# An antibody Fv against a bacterial C39 peptidase

The starting design was an antibody Fv that sat against a patch of loops and short helical stretches on Peptidase C39, from bacteria. All structures and binding effects described here were predicted by computation, and none was measured in an experiment.

Target sequence: MKQTCLLAILLCLGWTGHPEAEVIEEVPFFEQQRHQCGAAALATVLAYYDRLVPPDQISQEIYNETLRGALLPDLENYAARLGFKTESGQGTLARLKESVLARKPVIVLIDNGVWLASRPHYIVVFGFNEEGFIAHDGNRPAVLIGYEAFQKRWQKMGAPYLLVYP

Starting design: VH: EVQLVQSGAEVKKPGESLKISCKGSGYIGDLKSIGWVRQMPGKGLEWMGMINLRNSDTRYSPSFQGQVTISADKSITTAYLQWSSLKASDTAMYYCARLLKIDGPFILDPWGQGTLVTVSS VL: DIVMTQTPLSSPVTLGQPASISCRSSQSLLFSPNNTLLSWLQQRPGQPPRLLIYKVSDRVSGVPDRFSGSGAGTDFTLKISRVEAEDVGVYYCMQSYTENYTFGGGTKVEIK

Predicted complex (target, then binder):
């Protein structure tokens, strides 16, 4: 691919010269409060589009106390009530890359559990390179998740994604 | 540096229309959105709404929804505030300000010099 | 709407002495950790507002260090350590926690 990729947000440990990264600029990073990963992920995407909505406000409407989280359809419906276009479904790695190339950050639900239990976790994918996807993950900005690990964790949840855009 | 230059003072009668302007000058590369603020005589500040100059996305304060029209001309980096029928209670100083995104939240900096609108019989 | 309440309404101060302005919001302005969306504006006589401080305590470049902001949650303070003649004016707190920004009623600082 082209040598004109952006290197500004590559956070590989000690590595320099990941020249083929595709990264959406100015996707904000908000540290998360516990049990708010879905609300925080949506707040991040809304803020990228200059719609600043507090995660606590989103949580008050859609947080499920029994599941200790938010359901993806409820995140989608919340965004739609704000007038955003939405797309959700079962995705592919290619679909995520296409969305990043179109400068649309994408919300995905991945397994963050150990073998003993599944732990659904929302992250915001906003970049990729030769090795994997770049995402805001909890309280860690711009982490690189290798494609093989990403696909395993994502497929375990059924590969769900949510696009929210104006 | 960015500067916001507003149109001059206006003296109007109730029922007349008015359109005032806020033009960006200087380094306008990071001038994306402009907001409007009203200050009635001897009173504080009231948020009216904003517009994104790049895509015309417009957001109104609930108090001003339907009372004014905010618009823009991207080709000359200008935002507008418009009344179709002025009331005496529209007498105020009107400021524009740049909305600048800093790590997610917006700040209002810089501000225009203000446009005094006087509406009287 | 988030109500912003300022005290005092007027603060006459001897030149060179400190001034302290309080602002209380009707709800927490904590958006996320380290992001409390409270700003302070200065409006000198006959001039537009000027941003002094954002995120509670972050001074805008060019604002003198005699201006300091503090607070958390719903309670905030602007301090001027030594009032100068150029500091005369009205000071406003402002919340940007929601898209419907609201301002305090203002505090007039004047030299007595």
């Amino acid at each position: 691919m082209k040598q004109t990729c952006l290197l500004a947000i590559l956070l590989c440990l000690g590595w320099t010269g990941h020249p083929e990264a595709e990264v959406i600029e100015e996707v904000p990073f908000f540290e998360q409060q516990r049990h708010q990963c879905g609300a925080a992920a949506l707040a991040t995407v809304l803020a990228y589009y200059d719609r600043l909505v507090p995660p606590d406000q989103i949580s008050q409407e859609i947080y499920n106390e029994t599941l200790r989280g938010a359901l993806l359809p409820d995140l989608e419906n919340y965004a739609a009530r704000l007038g955003f276009k939405t797309e959700s479904g079962q995705g592919t790695l290619a679909r995520l890359k296409e969305s990043v190339l179109a400068r649309k950050p994408v919300i995905v639900l991945i397994d963050n559990g150990v073998w003993l239990a599944s732990r659904p976790h929302y992250i915001v994918v906003f970049g990729f390179n030769e090795e994997g996807f770049i995402a805001h993950d909890g309280n860690r900005p711009a982490v690189l998740i290798g494609y093989e690990a990403f696909q395993k964790r994502w497929q375990k949840m059924g590969a769900p994604y949510l696009l929210v855009y104006p | 540096e960015v500067q916001l230059v507003q149109s001059g003072a206006e003296v109007k009668k109730p029922g007349e229309s008015l359109k005032i302007s806020c033009k960006g000058s200087g380094y306008i590369g990071d001038l994306k959105s402009i907001g409007w603020v009203r200050q009635m005589p001897g009173k504080g500040l009231e948020w009216m709404g904003m517009i994104n100059l790049r895509n015309s996305d417009t957001r109104y304060s609930p108090s001003f929804q339907g009372q004014v029209t905010i618009s823009a001309d991207k080709s000359i980096t200008t935002a507008y505030l418009q009344w179709s029928s002025l009331k005496a209670s529209d007498t105020a100083m009107y400021y524009c300000a740049r909305l600048l995104k800093i790590d997610g939240p917006f700040i209002l900096d810089p501000w225009g010099q203000g446009t005094l609108v006087t509406v009287s019989s | 709407d988030i109500v912003m309440t300022q005290t005092p309404l007027s603060s006459p101060v001897t030149l060179g002495q400190p001034a302290s302005i309080s602002c209380r919001s009707s709800q927490s302005l904590l958006f996320s950790p380290n992001n409390t969306l409270l700003s302070w504006l200065q409006q000198r006589p006959g001039q537009p507002p000027r941003l002094l401080i954002y995120k509670v305590s972050d001074r805008v470049s060019g604002v003198p260090d005699r201006f300091s902001g503090s607070g958390a949650g719903t309670d905030f303070t602007l301090k001027i350590s030594r009032v100068e003649a150029e500091d005369v004016g009205v000071y406003y707190c402002m919340q940007s926690y929601t898209e419907n920004y609201t301002f305090g009623g203002g505090t007039k600082v004047e030299i007595k």

Residues are numbered sequentially along each chain, not by an antibody scheme, and "heavy" and "light" mark the binder's residues.

The heavy chain gathered around target D50. Heavy K32 and K101 formed salt bridges with it, heavy F106 lay against it, and heavy K101 also hydrogen-bonded to the backbone of target A47. Heavy R59 stood near target R51, although both are positively charged.

On the light chain, F31 covered target F30, L52, V53, P54 and P55. Light P33 touched target E31, and light Y97 rested on target P54. Light E99 formed a salt bridge with target R51 and a hydrogen bond to the backbone of target L52.

## Around target D50 and E31

The first mutation, heavy F106→H, changed the CDR-H3 ring that lay against target D50. With histidine in place, the target was predicted to be engaged worse than by the starting design. The mutant could not be placed reliably, so its contacts were unknown. A smaller, more polar ring may have filled the site less well.

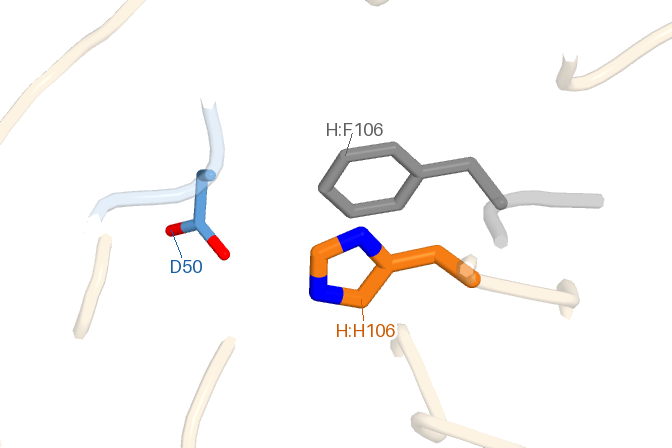
Heavy F106→H is shown near target D50, with the old side chain in gray, the new one in orange and the target in blue. Throughout, dashed lines are the polar contacts of just the one model drawn; the text follows the consensus of the predictions, so the two can differ.

Heavy F106→R replaced the same ring with a positive charge beside target D50. This left the binder less sticky toward the target in the prediction, and the starting design remained the running best. Again no dependable binding geometry emerged. Charge complementarity was apparently no substitute for the phenyl ring.

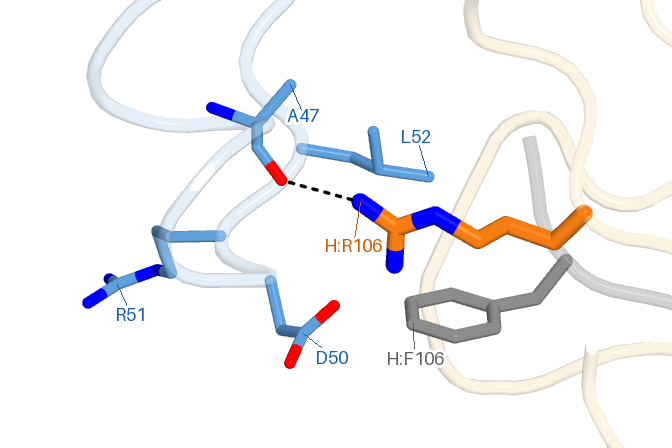
Heavy F106→R is shown with target A47, D50, R51 and L52.

Light P33→I altered the CDR-L1 proline that touched target E31. The complex was computed to hold together more tightly, and this mutant became the running best. The isoleucine touched both target E31 and Q33, so its branched side chain may have covered this edge more fully.

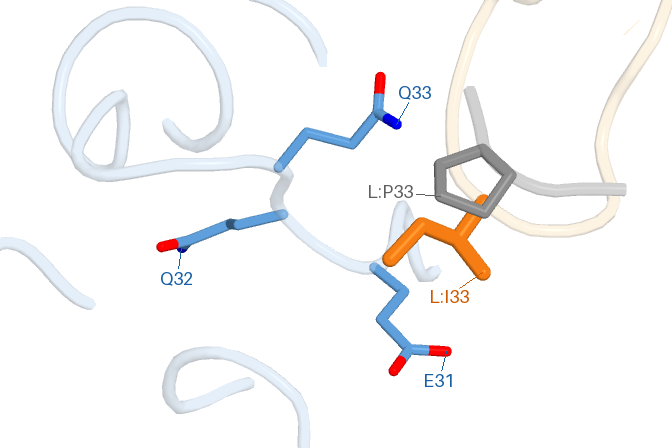
Light P33→I is shown with target E31, Q32 and Q33.

Heavy S33→W/light I33→P enlarged a CDR-H1 serine that had no lasting target contact and removed the isoleucine lying on target E31 and Q33. The target was predicted to be engaged about as well as by the running best, which was retained. The tryptophan lay against target D50 and hydrogen-bonded to it, while the proline here touched both of the isoleucine's partners. A gain at one position may have offset a loss at the other, though the contacts showed no such loss.

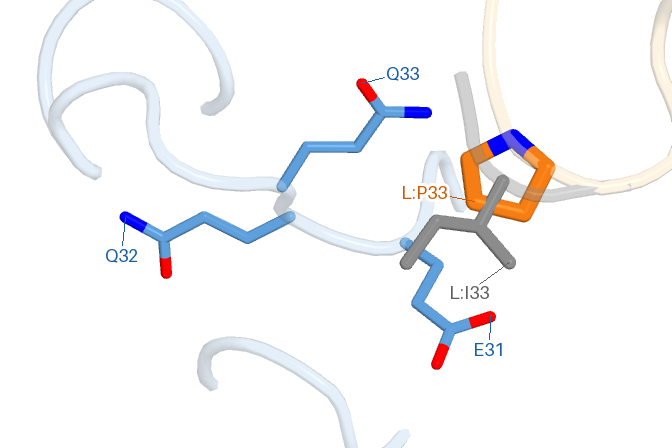
Light I33→P is shown with target E31, Q32 and Q33.

Heavy S33→W was then made alone, replacing the unengaged serine while light I33 stayed. It rendered the modelled binder stickier and was carried forward. The tryptophan again packed against target D50 and hydrogen-bonded to it, probably because an indole offers both a broad surface and an NH donor. Comparison with the preceding mutant also favored isoleucine over proline at light 33.

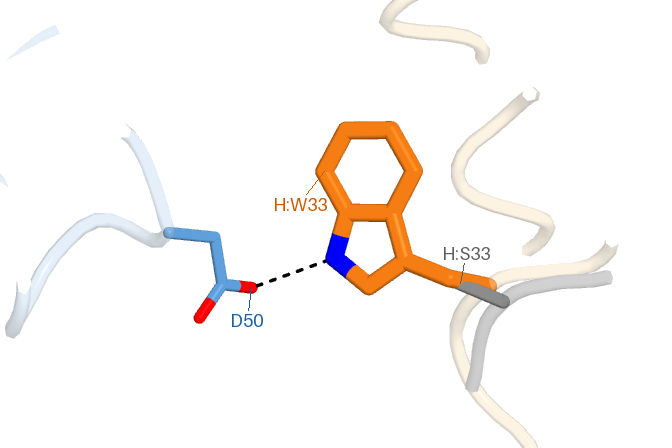
Heavy S33→W is shown with target D50.

Light L30→E/light I33→R changed a leucine with no stable target contact and the isoleucine resting on target E31. This mutant was predicted to bind more tightly than the running best, and both mutations were kept. Light R33 preserved the packing on target E31 and added a salt bridge, whereas light E30 found no regular partner. The new charge pair was a plausible explanation, but neither mutation was tested alone.

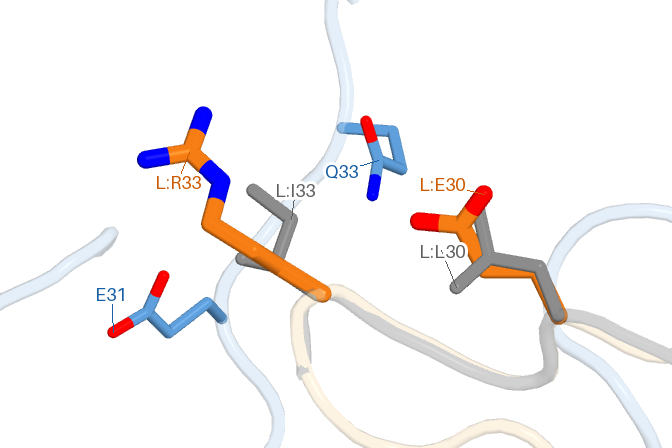
Light L30→E/light I33→R is shown with target E31 and Q33.

## Along target D50, R51 and L52

Heavy R59→D reversed the charge of a CDR-H2 arginine that sat near target R51 and by now hydrogen-bonded to the backbone of target D50. With aspartate there, predicted engagement was far worse than for the running best. No trustworthy placement was obtained. Aspartate cannot donate that hydrogen bond and may have been repelled by target D50, outweighing any attraction to target R51.

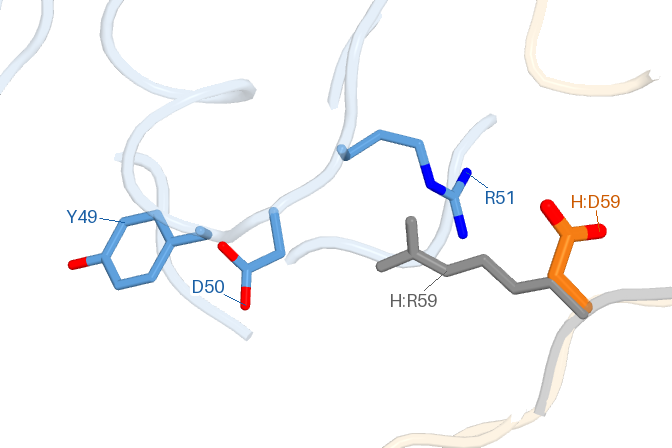
Heavy R59→D is laid onto the earlier design's pose beside target Y49, D50 and R51.

Heavy F106→R was tried again in the current background, where the ring still rested on target D50. It made the binder far less sticky in the prediction. The arginine packed against target D50, formed a salt bridge with it and hydrogen-bonded to its backbone, and light N34 gained a hydrogen bond to target E31. However, heavy K101 lost a hydrogen bond to the backbone of target Y48, and light E99 lost its salt bridge to target R51. Attractive local contacts seemed to have come at the expense of the surrounding network.

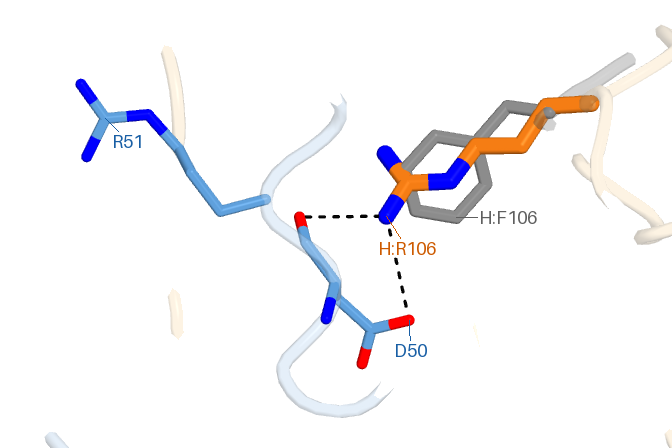
Heavy F106→R is shown with target D50 and R51.

Light S96→M lengthened a CDR-L3 residue that only grazed target L52. The mutant was computed to bind about as tightly as the running best and was not adopted. Methionine made no persistent target contact. Heavy F106 gained packing on target L52, while light E99 gained packing on target R51 but lost its hydrogen bond to the target L52 backbone. These changes may have cancelled out.

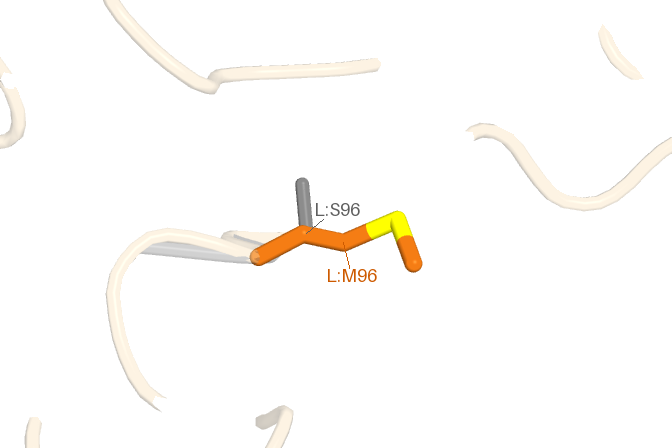
Light S96→M is shown with no target residue close enough to be drawn.

Heavy W33→Y exchanged the tryptophan that packed against and hydrogen-bonded to target D50 for another polar aromatic. With tyrosine in place, the target was predicted to be engaged worse than by the running best. Both kinds of contact survived, and light E99 gained packing on target R51, so the contacts did not explain the result. The larger indole may simply have fitted better.

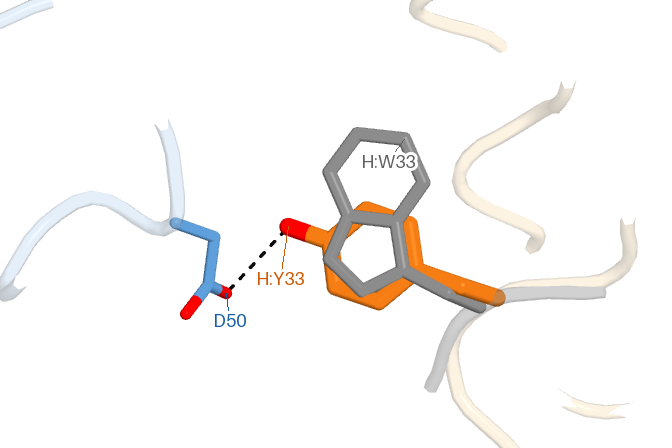
Heavy W33→Y is shown with target D50.

## The loops facing target F30

Heavy G104→L/light R33→Y changed a CDR-H3 glycine that brushed target P28, F30 and L52, together with the arginine paired with target E31. The combination rendered the modelled binder less sticky than the running best. Leucine reached target F30, and tyrosine touched target E31 without a salt bridge. Heavy K101 also lost its hydrogen bond to the target Y48 backbone. Either the missing charge or the loss of glycine's backbone freedom could have been responsible.

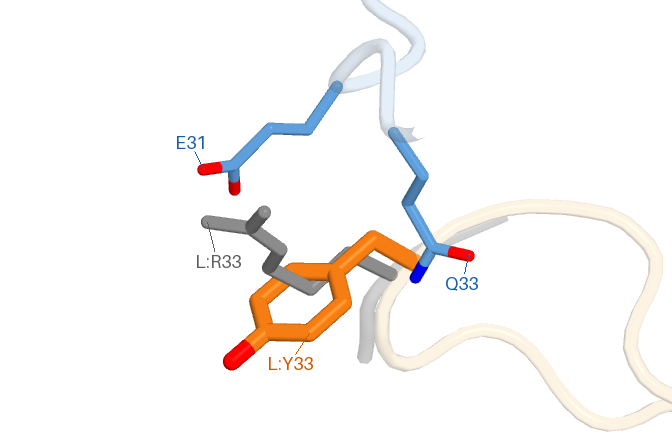
Light R33→Y is shown with target E31 and Q33.

Heavy P105→F replaced the next residue of CDR-H3, a proline in marginal contact with target L52. The complex was predicted to be tighter, and this mutant became the running best. The new ring settled against target F30, and heavy F106 gained contact with target L52. Better burial of this hydrophobic surface was the likely reason, perhaps helped by releasing proline's constraint on the loop.

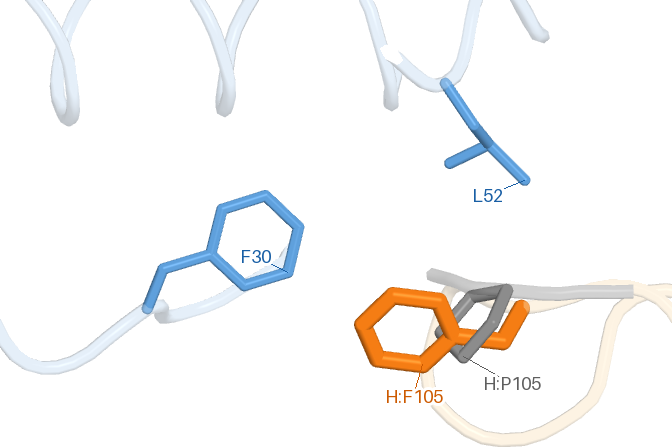
Heavy P105→F is shown with target F30 and L52.

## From target R51 to P55

Heavy R59→S removed the arginine that hydrogen-bonded to the target D50 backbone and now also leaned on the like-charged target R51. With serine in place, computed engagement was worse than for the running best. Serine made no sustained contact, and light S32 lost its packing on target F30. Together with the aspartate mutant, this suggested that arginine's reach and hydrogen bond were worth more than the nearby repulsion cost.

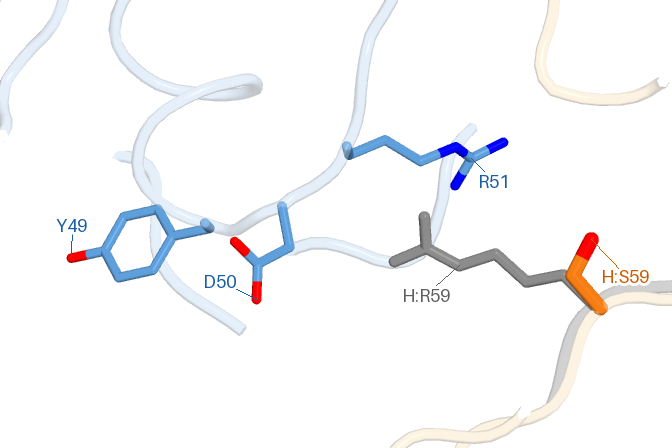
Heavy R59→S is shown with target Y49, D50 and R51.

Light F31→V shrank the CDR-L1 side chain that spanned target F30, L52, V53, P54 and P55. It was predicted to leave the binder far less sticky than the running best. Valine only skimmed target P55, the binder shifted, and light S32 picked up contact with target E31. The ring appeared to be an anchor that a small hydrophobic residue could not replace.

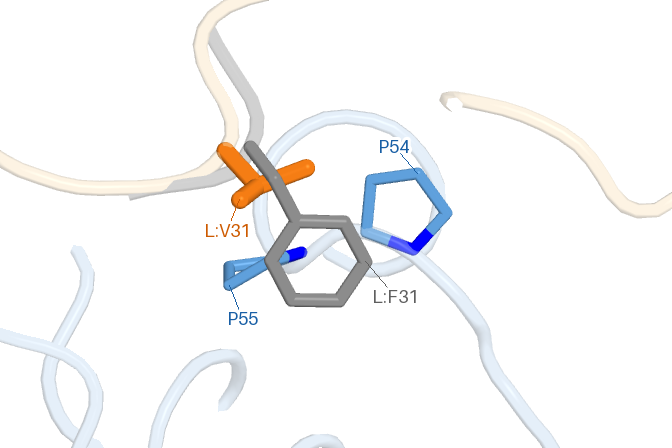
Light F31→V is shown with target P54 and P55, with the old binder laid onto the new pose.

Heavy R59→S/light F31→Q changed both the arginine at target D50 and R51 and the ring on the hydrophobic patch. The mutant was computed to bind far less tightly than the running best. Its position on the target was too uncertain to assign contacts. Polar glutamine probably suited the patch poorly, but its effect could not be separated from that of the serine, which had already been unfavorable alone.

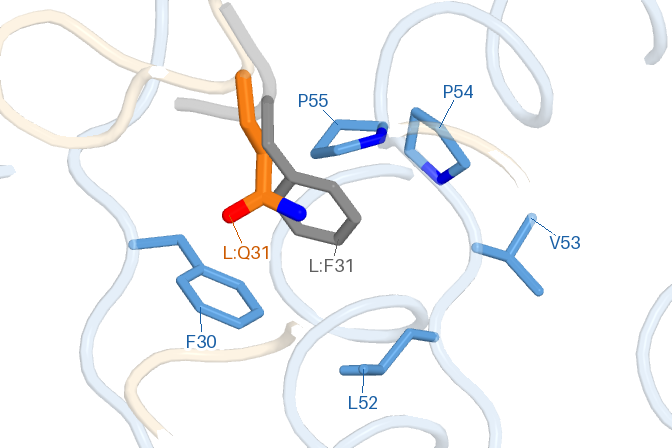
Light F31→Q is laid onto the earlier design's pose beside target F30, L52, V53, P54 and P55.

Light E99→W replaced the CDR-L3 glutamate that formed a salt bridge with target R51. With tryptophan there, the target was predicted to be engaged far worse than by the running best. Although an indole can stack against arginine, this one found no steady partner, suggesting that the charge pair mattered more than bulk.

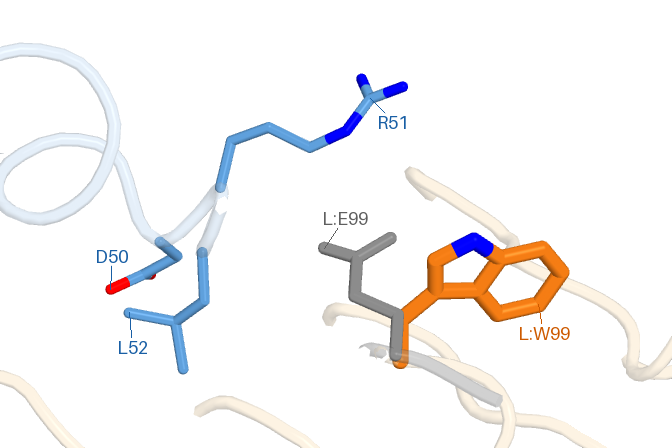
Light E99→W is shown with target D50, R51 and L52.

Light F31→H put a different ring in place of the one covering target F30 and L52 through P55. It rendered the modelled binder less sticky than the running best. Histidine kept contact with target F30, P54 and P55 but lost L52 and V53. The penalty was milder than for valine, consistent with a flat ring doing part of the job and a larger, nonpolar one doing more.

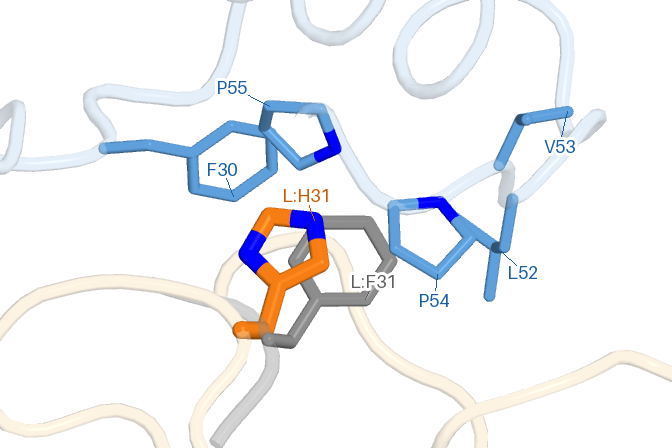
Light F31→H is shown with target F30, L52, V53, P54 and P55.

## The interface as a whole

The best design overall carried heavy S33→W/heavy P105→F/light L30→E/light P33→R. It was predicted to bind far better than the starting design, and its interface was modelled with confidence.

Final design: VH: EVQLVQSGAEVKKPGESLKISCKGSGYIGDLKWIGWVRQMPGKGLEWMGMINLRNSDTRYSPSFQGQVTISADKSITTAYLQWSSLKASDTAMYYCARLLKIDGFFILDPWGQGTLVTVSS VL: DIVMTQTPLSSPVTLGQPASISCRSSQSLEFSRNNTLLSWLQQRPGQPPRLLIYKVSDRVSGVPDRFSGSGAGTDFTLKISRVEAEDVGVYYCMQSYTENYTFGGGTKVEIK

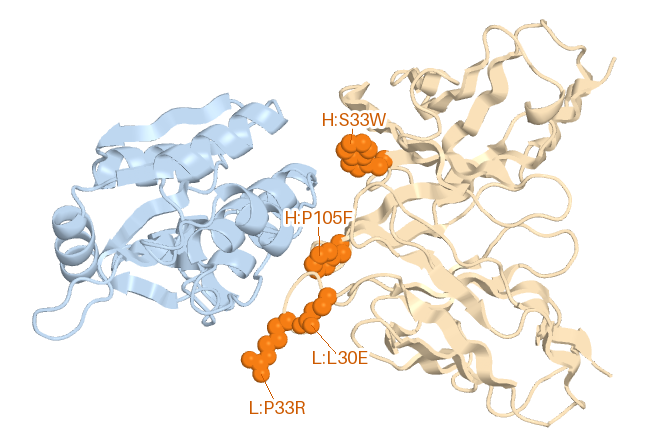
The whole final complex is shown with the target in pale blue, the binder in pale orange and the side chains that differ from the start as orange spheres.

The predictions favor aromatic rings on this target's hydrophobic surface. Phenylalanine at light 31 covers target F30 and L52 through P55, supported by light Y97 on target P54. Phenylalanines at heavy 105 and 106 reach target F30 and L52, respectively.

They also favor well-placed polar partners. Target D50 is surrounded by heavy K32 and K101, which were never varied, along with tryptophan at heavy 33 and the long hydrogen-bond donor heavy R59. Target R51 is matched by glutamate at light 99, and target E31 by arginine at light 33, whose benefit was seen only together with light E30.

The predictions argue against smaller or more polar residues at light 31, histidine or arginine at heavy 106, tyrosine in place of heavy W33, short or acidic residues at heavy 59, and trading the charge at light 99 for bulk. They favor adding a contact only when the existing network around it is largely preserved.